# Tuning an antibody against a helix-turn-helix protein

The target is a helix-turn-helix protein from Flavobacteriaceae, or possibly one domain of it. The site spans several helices and adjoining loops, and is rich in charged and polar side chains.

Target sequence: MLTKSEENKILTELGKRVRELREQKNVTQYNLATDAEISKNQVGRLERGEYKVSIITLVKLGKALDVDFREFFKYL

Starting antibody Fv: VH: QVQLVQSGAEVKKPGASVKVSCKAFGYSISDHTTHWVRQAPGQGLEWVGQIFRYRGRTRYAQKFQGRVTMTRDTSISTAYMELSRLRSDDTAVYYCARERTSSVNVLDSWGQGTMVTVSS VL: DIQMTQSPSSVSASVGDRVTIACQASQYIFDNLNWYQQRPGKAPQLLIYAATNLESGVPSRFSGSGSGTDFTLTINSLQPEDFATYYCQQGRSAPVTFGGGTKLEIK

Structure prediction before any mutation:
């Protein structure tokens, strides 16, 4: 059973990784949201670990950032 | 076959500028981030900067800020690096290198290098 | 900035020997470590990416290991064409940085 604490840690680390890859690619949250066809609010919340992101959203983000979407999980 | 072909060697005087070209064959320059790396004679590799696939944005190593400009012309699949206010310690071979798609900072193909010599 | 320290700076070895080259990062970089080979007068060539993955076309006598801050390139059964300079490079964060290089010389 995944505890709330374990869940929050996963979401926090995933969000940090999304932000890291976005910054490594020199992309703003606004431009990432636009290119991934999701809202800027969703990108912000995801990066802060405040959002249970779907796999489809992660695939969209990976395509927008030109990274293999598995990079988002590399450090989990 | 992927290949990066760079412009020929240049001899410059201190204070001048140099513009090195890097033409991509076998792929479109707009699909990859391009890096520039230099190597002074007998020395190691030093990163100069990159021009991102995303909108051609750039990032430069701090020591080159204000003196380097990286551009590209996607219609002829060519990247450029211009270094201004040259000094003798800018003497080096300058390489362009392609970043692998779907990765970050993995340089999977390199140009042959362009020797830039700065002497009085 | 992340500094990369390679050791040794040079190594003398014979054909058929096994050689190891170490690379240490000043910060934790996970597996964001790449290895390049530079033959005299030539451009660098990618050997290994993400610490352990062999680039296509690179002979299986090359291998990489490590994670975090300590990484190793191993060359088993040296061949004449392996006498070159080897560089590690971190890809974790800008600025991209290289180790100082290890020159592998024939004994």
């Amino acid at each position: 059973m995944l505890t709330k604490s374990e869940e929050n840690k996963i979401l926090t680390e995933l969000g940090k990784r999304v932000r890291e890859l976005r910054e490594q690619k020199n992309v703003t949250q606004y431009n990432l949201a636009t290119d991934a066809e999701i809202s800027k609010n969703q990108v912000g919340r995801l990066e802060r670990g405040e959002y249970k992101v779907s796999i489809i959203t992660l695939v969209k983000l990976g395509k927008a950032l030109d990274v293999d979407f598995r990079e988002f999980f590399k450090y989990l | 076959q992927v290949q990066l072909v760079q412009s020929g060697a240049e001899v410059k005087k201190p204070g001048a500028s140099v513009k090195v070209s890097c033409k991509a064959f076998g792929y479109s320059i707009s699909d990859h981030t391009t890096h520039w790396v230099r190597q002074a004679p007998g020395q190691g590799l030093e990163w100069v900067g990159q021009i991102f696939r995303y909108r051609g944005r750039t990032r430069y190593a701090q020591k080159f800020q204000g003196r380097v400009t990286m551009t590209r012309d996607t219609s002829i699949s060519t990247a450029y690096m211009e270094l201004s206010r040259l000094r003798s310690d800018d003497t080096a071979v300058y390489y362009c290198a392609r970043e692998r798609t779907s990765s970050v900072n993995v340089l999977d193909s390199w140009g042959q290098g362009t020797m830039v010599t700065v002497s009085s | 900035d992340i500094q990369m320290t390679q050791s040794p700076s040079s190594v003398s070895a014979s054909v058929g020997d096994r050689v190891t080259i170490a690379c240490q990062a000043s910060q934790y970089i996970f597996d964001n470590l790449n290895w390049y080979q530079q033959r005299p007068g030539k451009a660098p060539q990618l050997l290994i990416y993400a610490a352990t993955n062999l680039e296509s076309g690179v002979p299986s006598r090359f291998s990489g290991s490590g994670s975090g801050t300590d990484f190793t390139l191993t060359i088993n059964s040296l061949q004449p064409e392996d006498f070159a300079t080897y560089y590690c490079q971190q890809g974790r964060s800008a600025p991209v940085t290289f180790g100082g290089g290890t020159k592998l010389e024939i004994k």

HC and LC mark the antibody's heavy and light chains, and numbering runs sequentially along each chain. None of these antibodies was made or tested; all structures and binding effects are predictions. Each variant is built on and compared with the current lead, initially the starting design.

## 1. What does LC A94L do?

LC A94, in CDR-L3, has no steady contact with the target. With leucine there, the variant ranks worse and is dropped. It cannot be placed reliably on the target, so the cause is unclear.

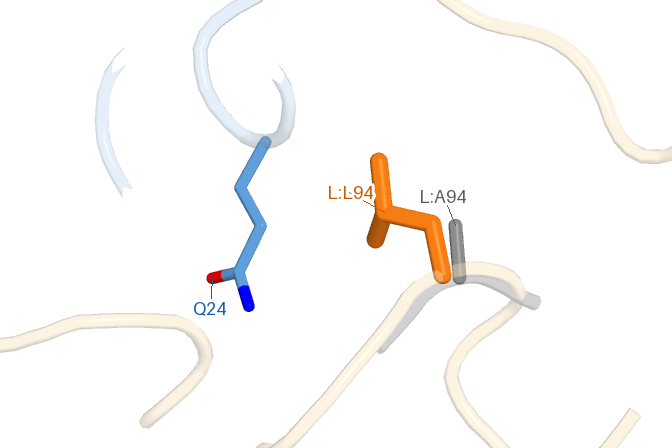
LC A94L near target Q24, with the old side chain gray, the new one orange and the target blue. Each close-up shows one of several predicted models, with close polar atoms joined by dashes; the text goes by what most predictions agree on, which may be fewer bonds.

## 2. How does LC D31Q compare?

LC D31, in CDR-L1, forms a salt bridge with target K74. Computed binding goes down with glutamine, so aspartate stays. The new pose is uncertain, but a neutral amide probably cannot stand in for the negative charge.

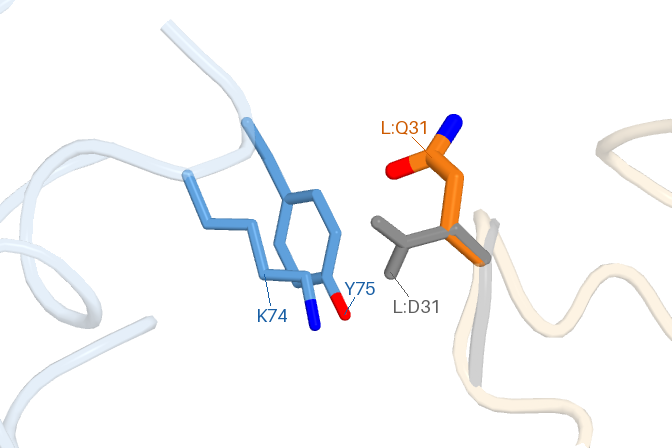
LC D31Q laid onto the earlier pose, with target K74 and Y75.

## 3. What happens with HC F52V?

HC F52, in CDR-H2, rests against target K25 and N26. The valine variant scores below the current lead. No dependable pose emerges, though valine may be too short to cover the same surface.

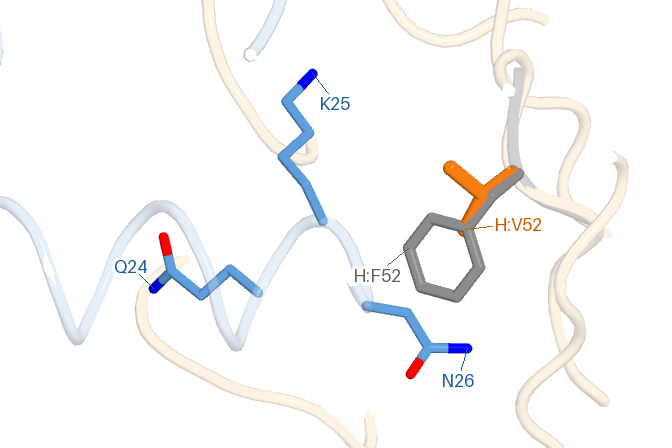
HC F52V laid onto the earlier pose, with target Q24, K25 and N26.

## 4. What about HC R55G with LC D31G?

HC R55, in CDR-H2, grazes target N31 and D35, while LC D31 pairs with target K74. The double replacement is computed to be unfavorable, and its pose is unresolved. Glycine removes both charges and may loosen the loops, but neither change can be blamed alone.

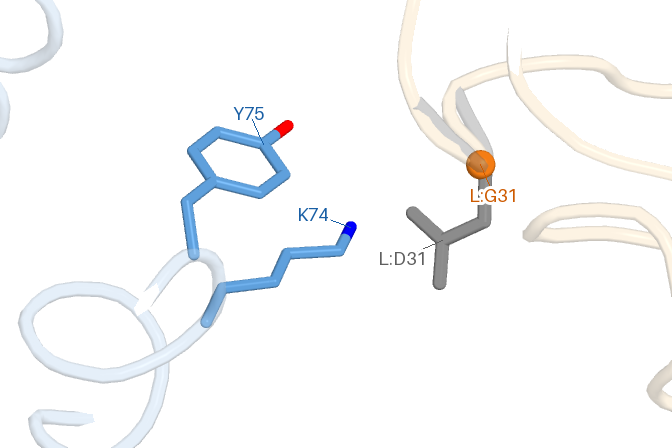
LC D31G laid onto the earlier pose, with target K74 and Y75.

## 5. How does HC V104F fare?

HC V104, in CDR-H3, sits against target Q24. The phenylalanine variant is expected to be a weaker binder, leaving the starting design in front. A rigid ring may fit poorly beside this helix, although there is no trustworthy pose to confirm that.

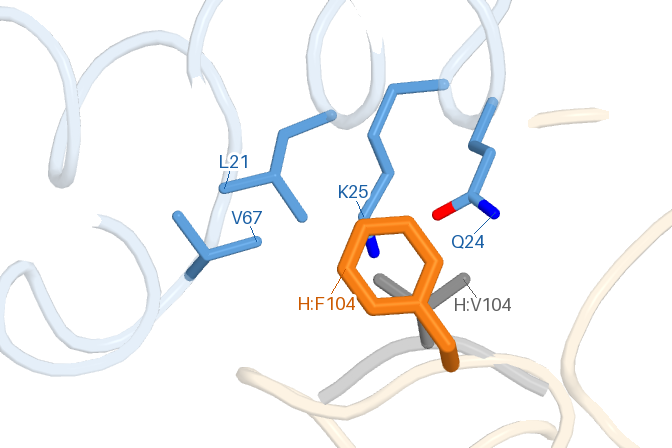
HC V104F with target L21, Q24, K25 and V67.

## 6. What follows from HC R57T?

HC R57, in CDR-H2, only brushes target N26, T28 and N31. This variant ranks far better and becomes the current lead.

The threonine hydrogen-bonds to target N26, while HC S102 loses its packing against target D68. A short hydroxyl-bearing side chain probably suits this polar loop better than a long, charged one with no firm partner.

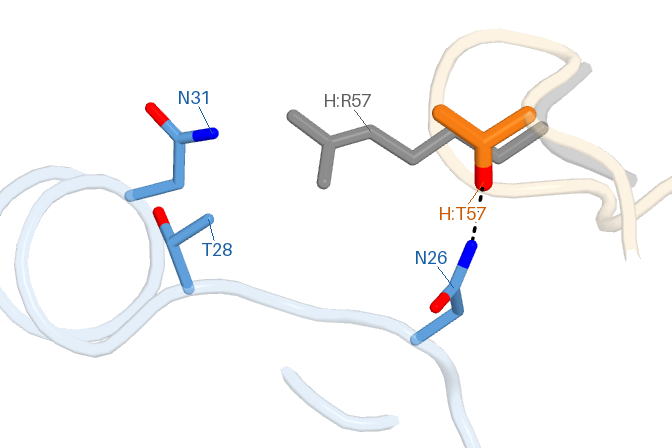
HC R57T with target N26, T28 and N31.

## 7. Where does HC R59T land?

Nearby, HC R59 hydrogen-bonds to the backbone of target E23. Threonine here scores far below the current lead, so arginine remains. The pose is uncertain, but threonine probably lacks the reach to make that bond.

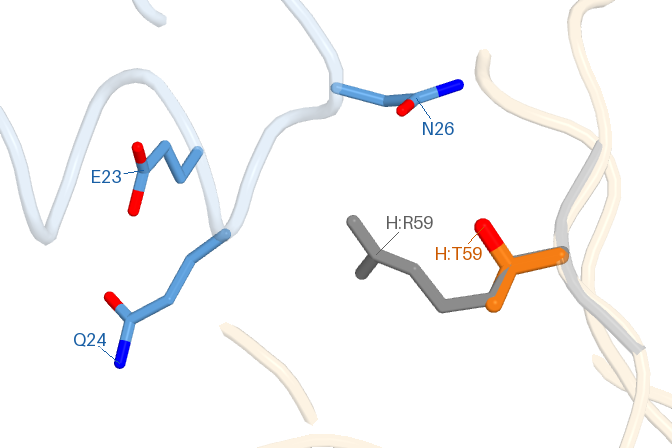
HC R59T laid onto the earlier pose, with target E23, Q24 and N26.

## 8. What is the effect of HC R53K?

HC R53, in CDR-H2, lies against target D66 and forms a salt bridge with it. Computed binding goes down sharply, and the variant is set aside. Its contacts cannot be read reliably. Since lysine keeps the charge, arginine's flat tip and extra hydrogen-bond donors may be what matters.

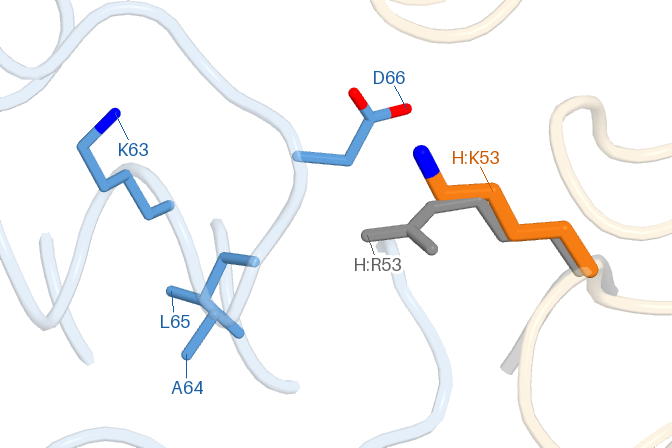
HC R53K laid onto the earlier pose, with target K63, A64, L65 and D66.

## 9. How does HC V104L compare?

HC V104 still rests on target Q24. The leucine variant is expected to be a stronger binder and takes over as the current lead.

Leucine touches both Q24 and K25 on the target. HC S103 gains a backbone-to-backbone hydrogen bond with target D66, and the backbone of LC A94 replaces that of LC R92 in bonding to target Q24. Leucine plausibly adds reach without the rigid bulk of phenylalanine.

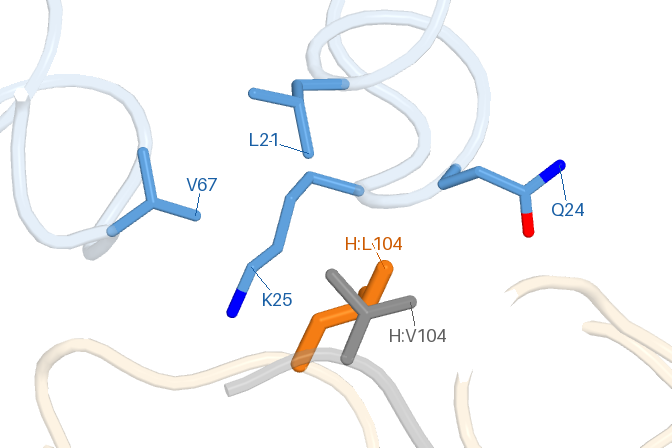
HC V104L with target L21, Q24, K25 and V67.

## 10. What does LC D31Y do?

This replacement puts tyrosine in place of the aspartate paired with target K74. The variant ranks far worse and is discarded. Tyrosine finds no lasting contact, although LC R92 gains packing against target Y75. As with glutamine, the lost salt bridge is the likely cost.

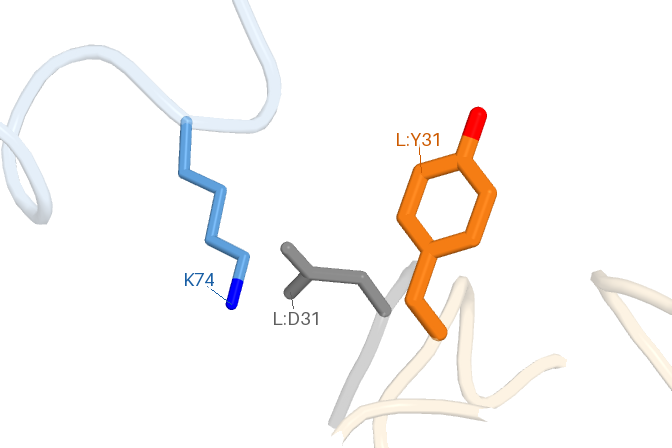
LC D31Y with target K74.

## 11. What about HC F52R with HC R55H?

HC F52 lies against target K25 and N26, and HC R55 now touches and hydrogen-bonds to target N31. Together the replacements are computed to be strongly unfavorable, and neither is kept. No clear pose results. Arginine near target K25 could be repelled, but its effect cannot be separated from the histidine's.

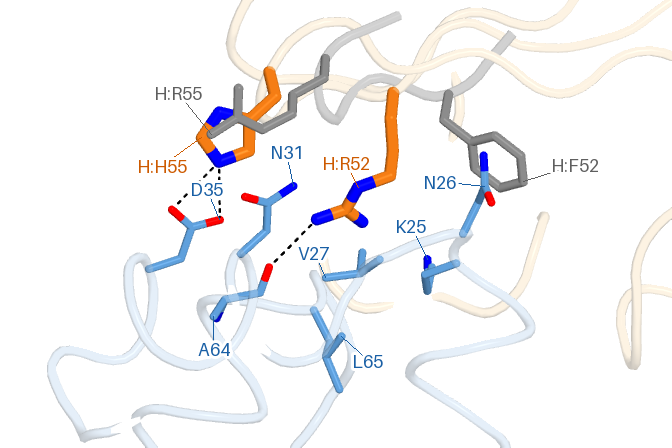
HC F52R and HC R55H with target K25, N26, V27, N31, D35, A64 and L65.

## 12. What happens with HC R100H?

HC R100, in CDR-H3, makes only glancing contact with target D66. Histidine scores far below the current lead and is not adopted.

It makes no steady contact itself. Elsewhere, the salt bridge from HC E99 to target K25 disappears, as do hydrogen bonds from HC R59 to target Q24 and HC S102 to target D66, though LC R92 regains its bond to Q24. The arginine may help hold CDR-H3 in shape.

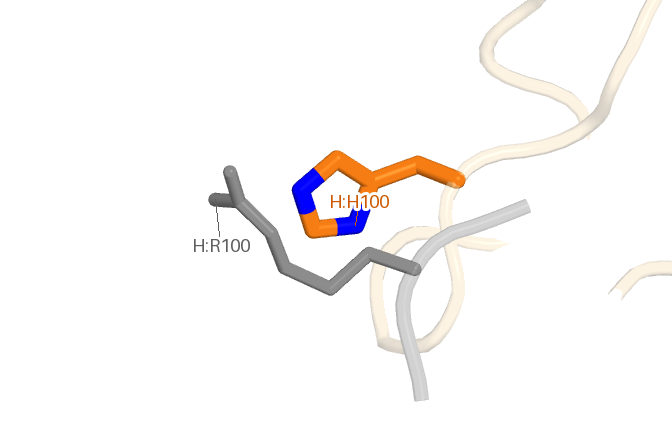
HC R100H, with no target residue close enough to be drawn.

## 13. How do HC Y54N and HC T101K fare together?

HC Y54, in CDR-H2, contacts target V27, N31 and D35, hydrogen-bonding to D35. HC T101, in CDR-H3, skims target D66. Computed binding goes up, and both replacements join the current lead.

The new contacts are faint: asparagine brushes target D35 and A64, and lysine brushes D66. However, HC R55 gains a salt bridge with target D35, and HC R53 a hydrogen bond to the backbone of target K63. Removing the ring may give these arginines room, or the lysine may suit the acidic surroundings; neither replacement is tried alone.

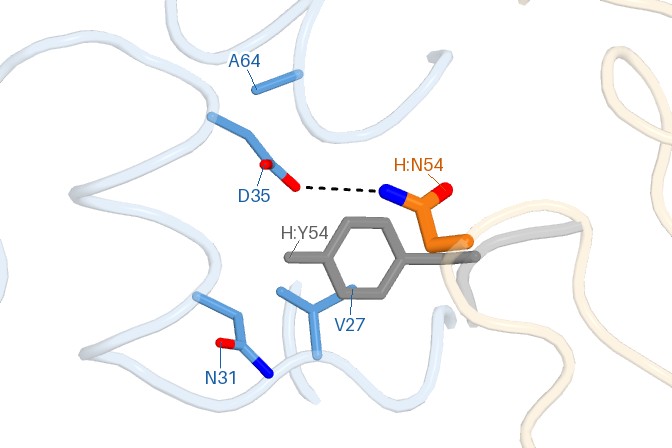
HC Y54N with target V27, N31, D35 and A64.

## 14. What does LC A94L do in this background?

LC A94 now hydrogen-bonds through its backbone to target Q24. This time leucine scores above the current lead and is carried forward.

It packs against target Q24, whose backbone gains a hydrogen bond from HC Q50. HC F52 trades contact with target N26 for V27 and L65, while hydrogen bonds from HC T57 to target N26 and HC R59 to target Q24 are lost. The same replacement ranks worse in variant 1, so the intervening changes have probably repositioned its surroundings.

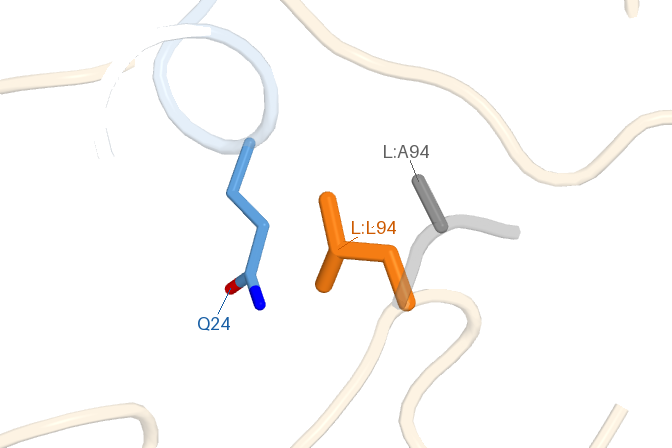
LC A94L with target Q24.

## 15. Where does LC S93Q land?

LC S93, in CDR-L3, lightly touches target E20 and Q24. Computed binding is essentially unchanged, and serine stays. Glutamine makes the same marginal contacts, suggesting that this side chain contributes little.

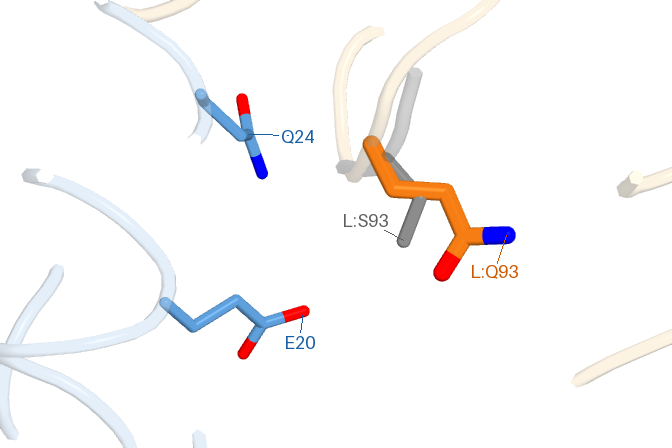
LC S93Q with target E20 and Q24.

## 16. What about HC F52L with HC R53K?

HC F52 now covers target K25, V27, L65 and D66. HC R53 packs and pairs with target D66 and hydrogen-bonds to the backbone of target K63. The variant ranks worse, so the current lead stands.

Leucine retains only K25, and lysine keeps the D66 contacts but loses K63. HC Q50, N54 and T57 lose hydrogen bonds to the target backbone, although HC N105 gains one to target Q24 and LC R92 gains a salt bridge with target E20. Reduced packing and lost backbone bonds probably outweigh those gains, with each replacement's share unknown.

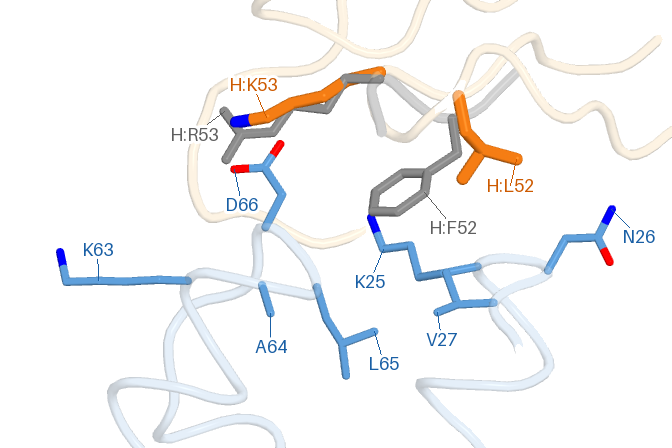
HC F52L and HC R53K with target K25, N26, V27, K63, A64, L65 and D66.

## What this target wants

The best design is variant 14, which ranks far better than the start and has a confidently predicted interface. It carries HC Y54N, R57T, T101K and V104L, plus LC A94L.

Final sequence: VH: QVQLVQSGAEVKKPGASVKVSCKAFGYSISDHTTHWVRQAPGQGLEWVGQIFRNRGTTRYAQKFQGRVTMTRDTSISTAYMELSRLRSDDTAVYYCARERKSSLNVLDSWGQGTMVTVSS VL: DIQMTQSPSSVSASVGDRVTIACQASQYIFDNLNWYQQRPGKAPQLLIYAATNLESGVPSRFSGSGSGTDFTLTINSLQPEDFATYYCQQGRSLPVTFGGGTKLEIK

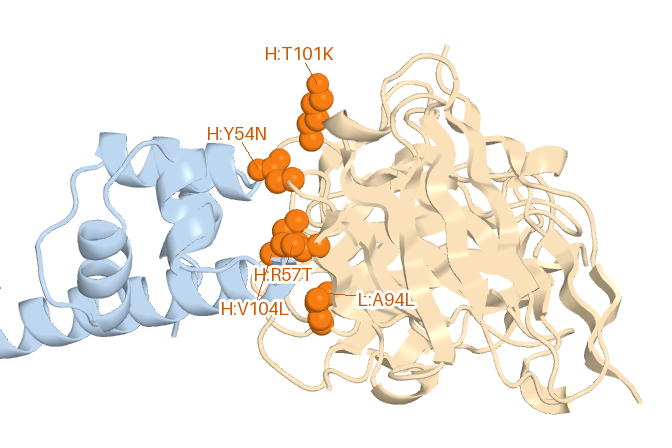
The whole final complex, with the target pale blue, the binder pale orange and side chains that differ from the start as orange spheres.

The predictions favor nonpolar packing supported by matched charges. In the final model, aromatic HC F52 spans target K25, V27, L65 and D66, while HC L104 lies against target L21, V67 and E71. LC F30 covers target K74 through L76, and LC L94 meets target Q24, though that leucine is favored only in the later background.

For charge pairing, the models favor arginines at HC 53 and 55, facing target D66 and D35, and acids at HC 99 and LC 31, facing target K25 and K74. They also prefer a small polar threonine at HC 57 beside target N26, and a long arginine at HC 59 reaching the backbone of target E23.

The predictions argue against removing the charge of LC D31, shrinking HC F52, swapping HC R53 for lysine or putting phenylalanine at HC 104. They also favor keeping HC R100, despite its slight direct contact with the target.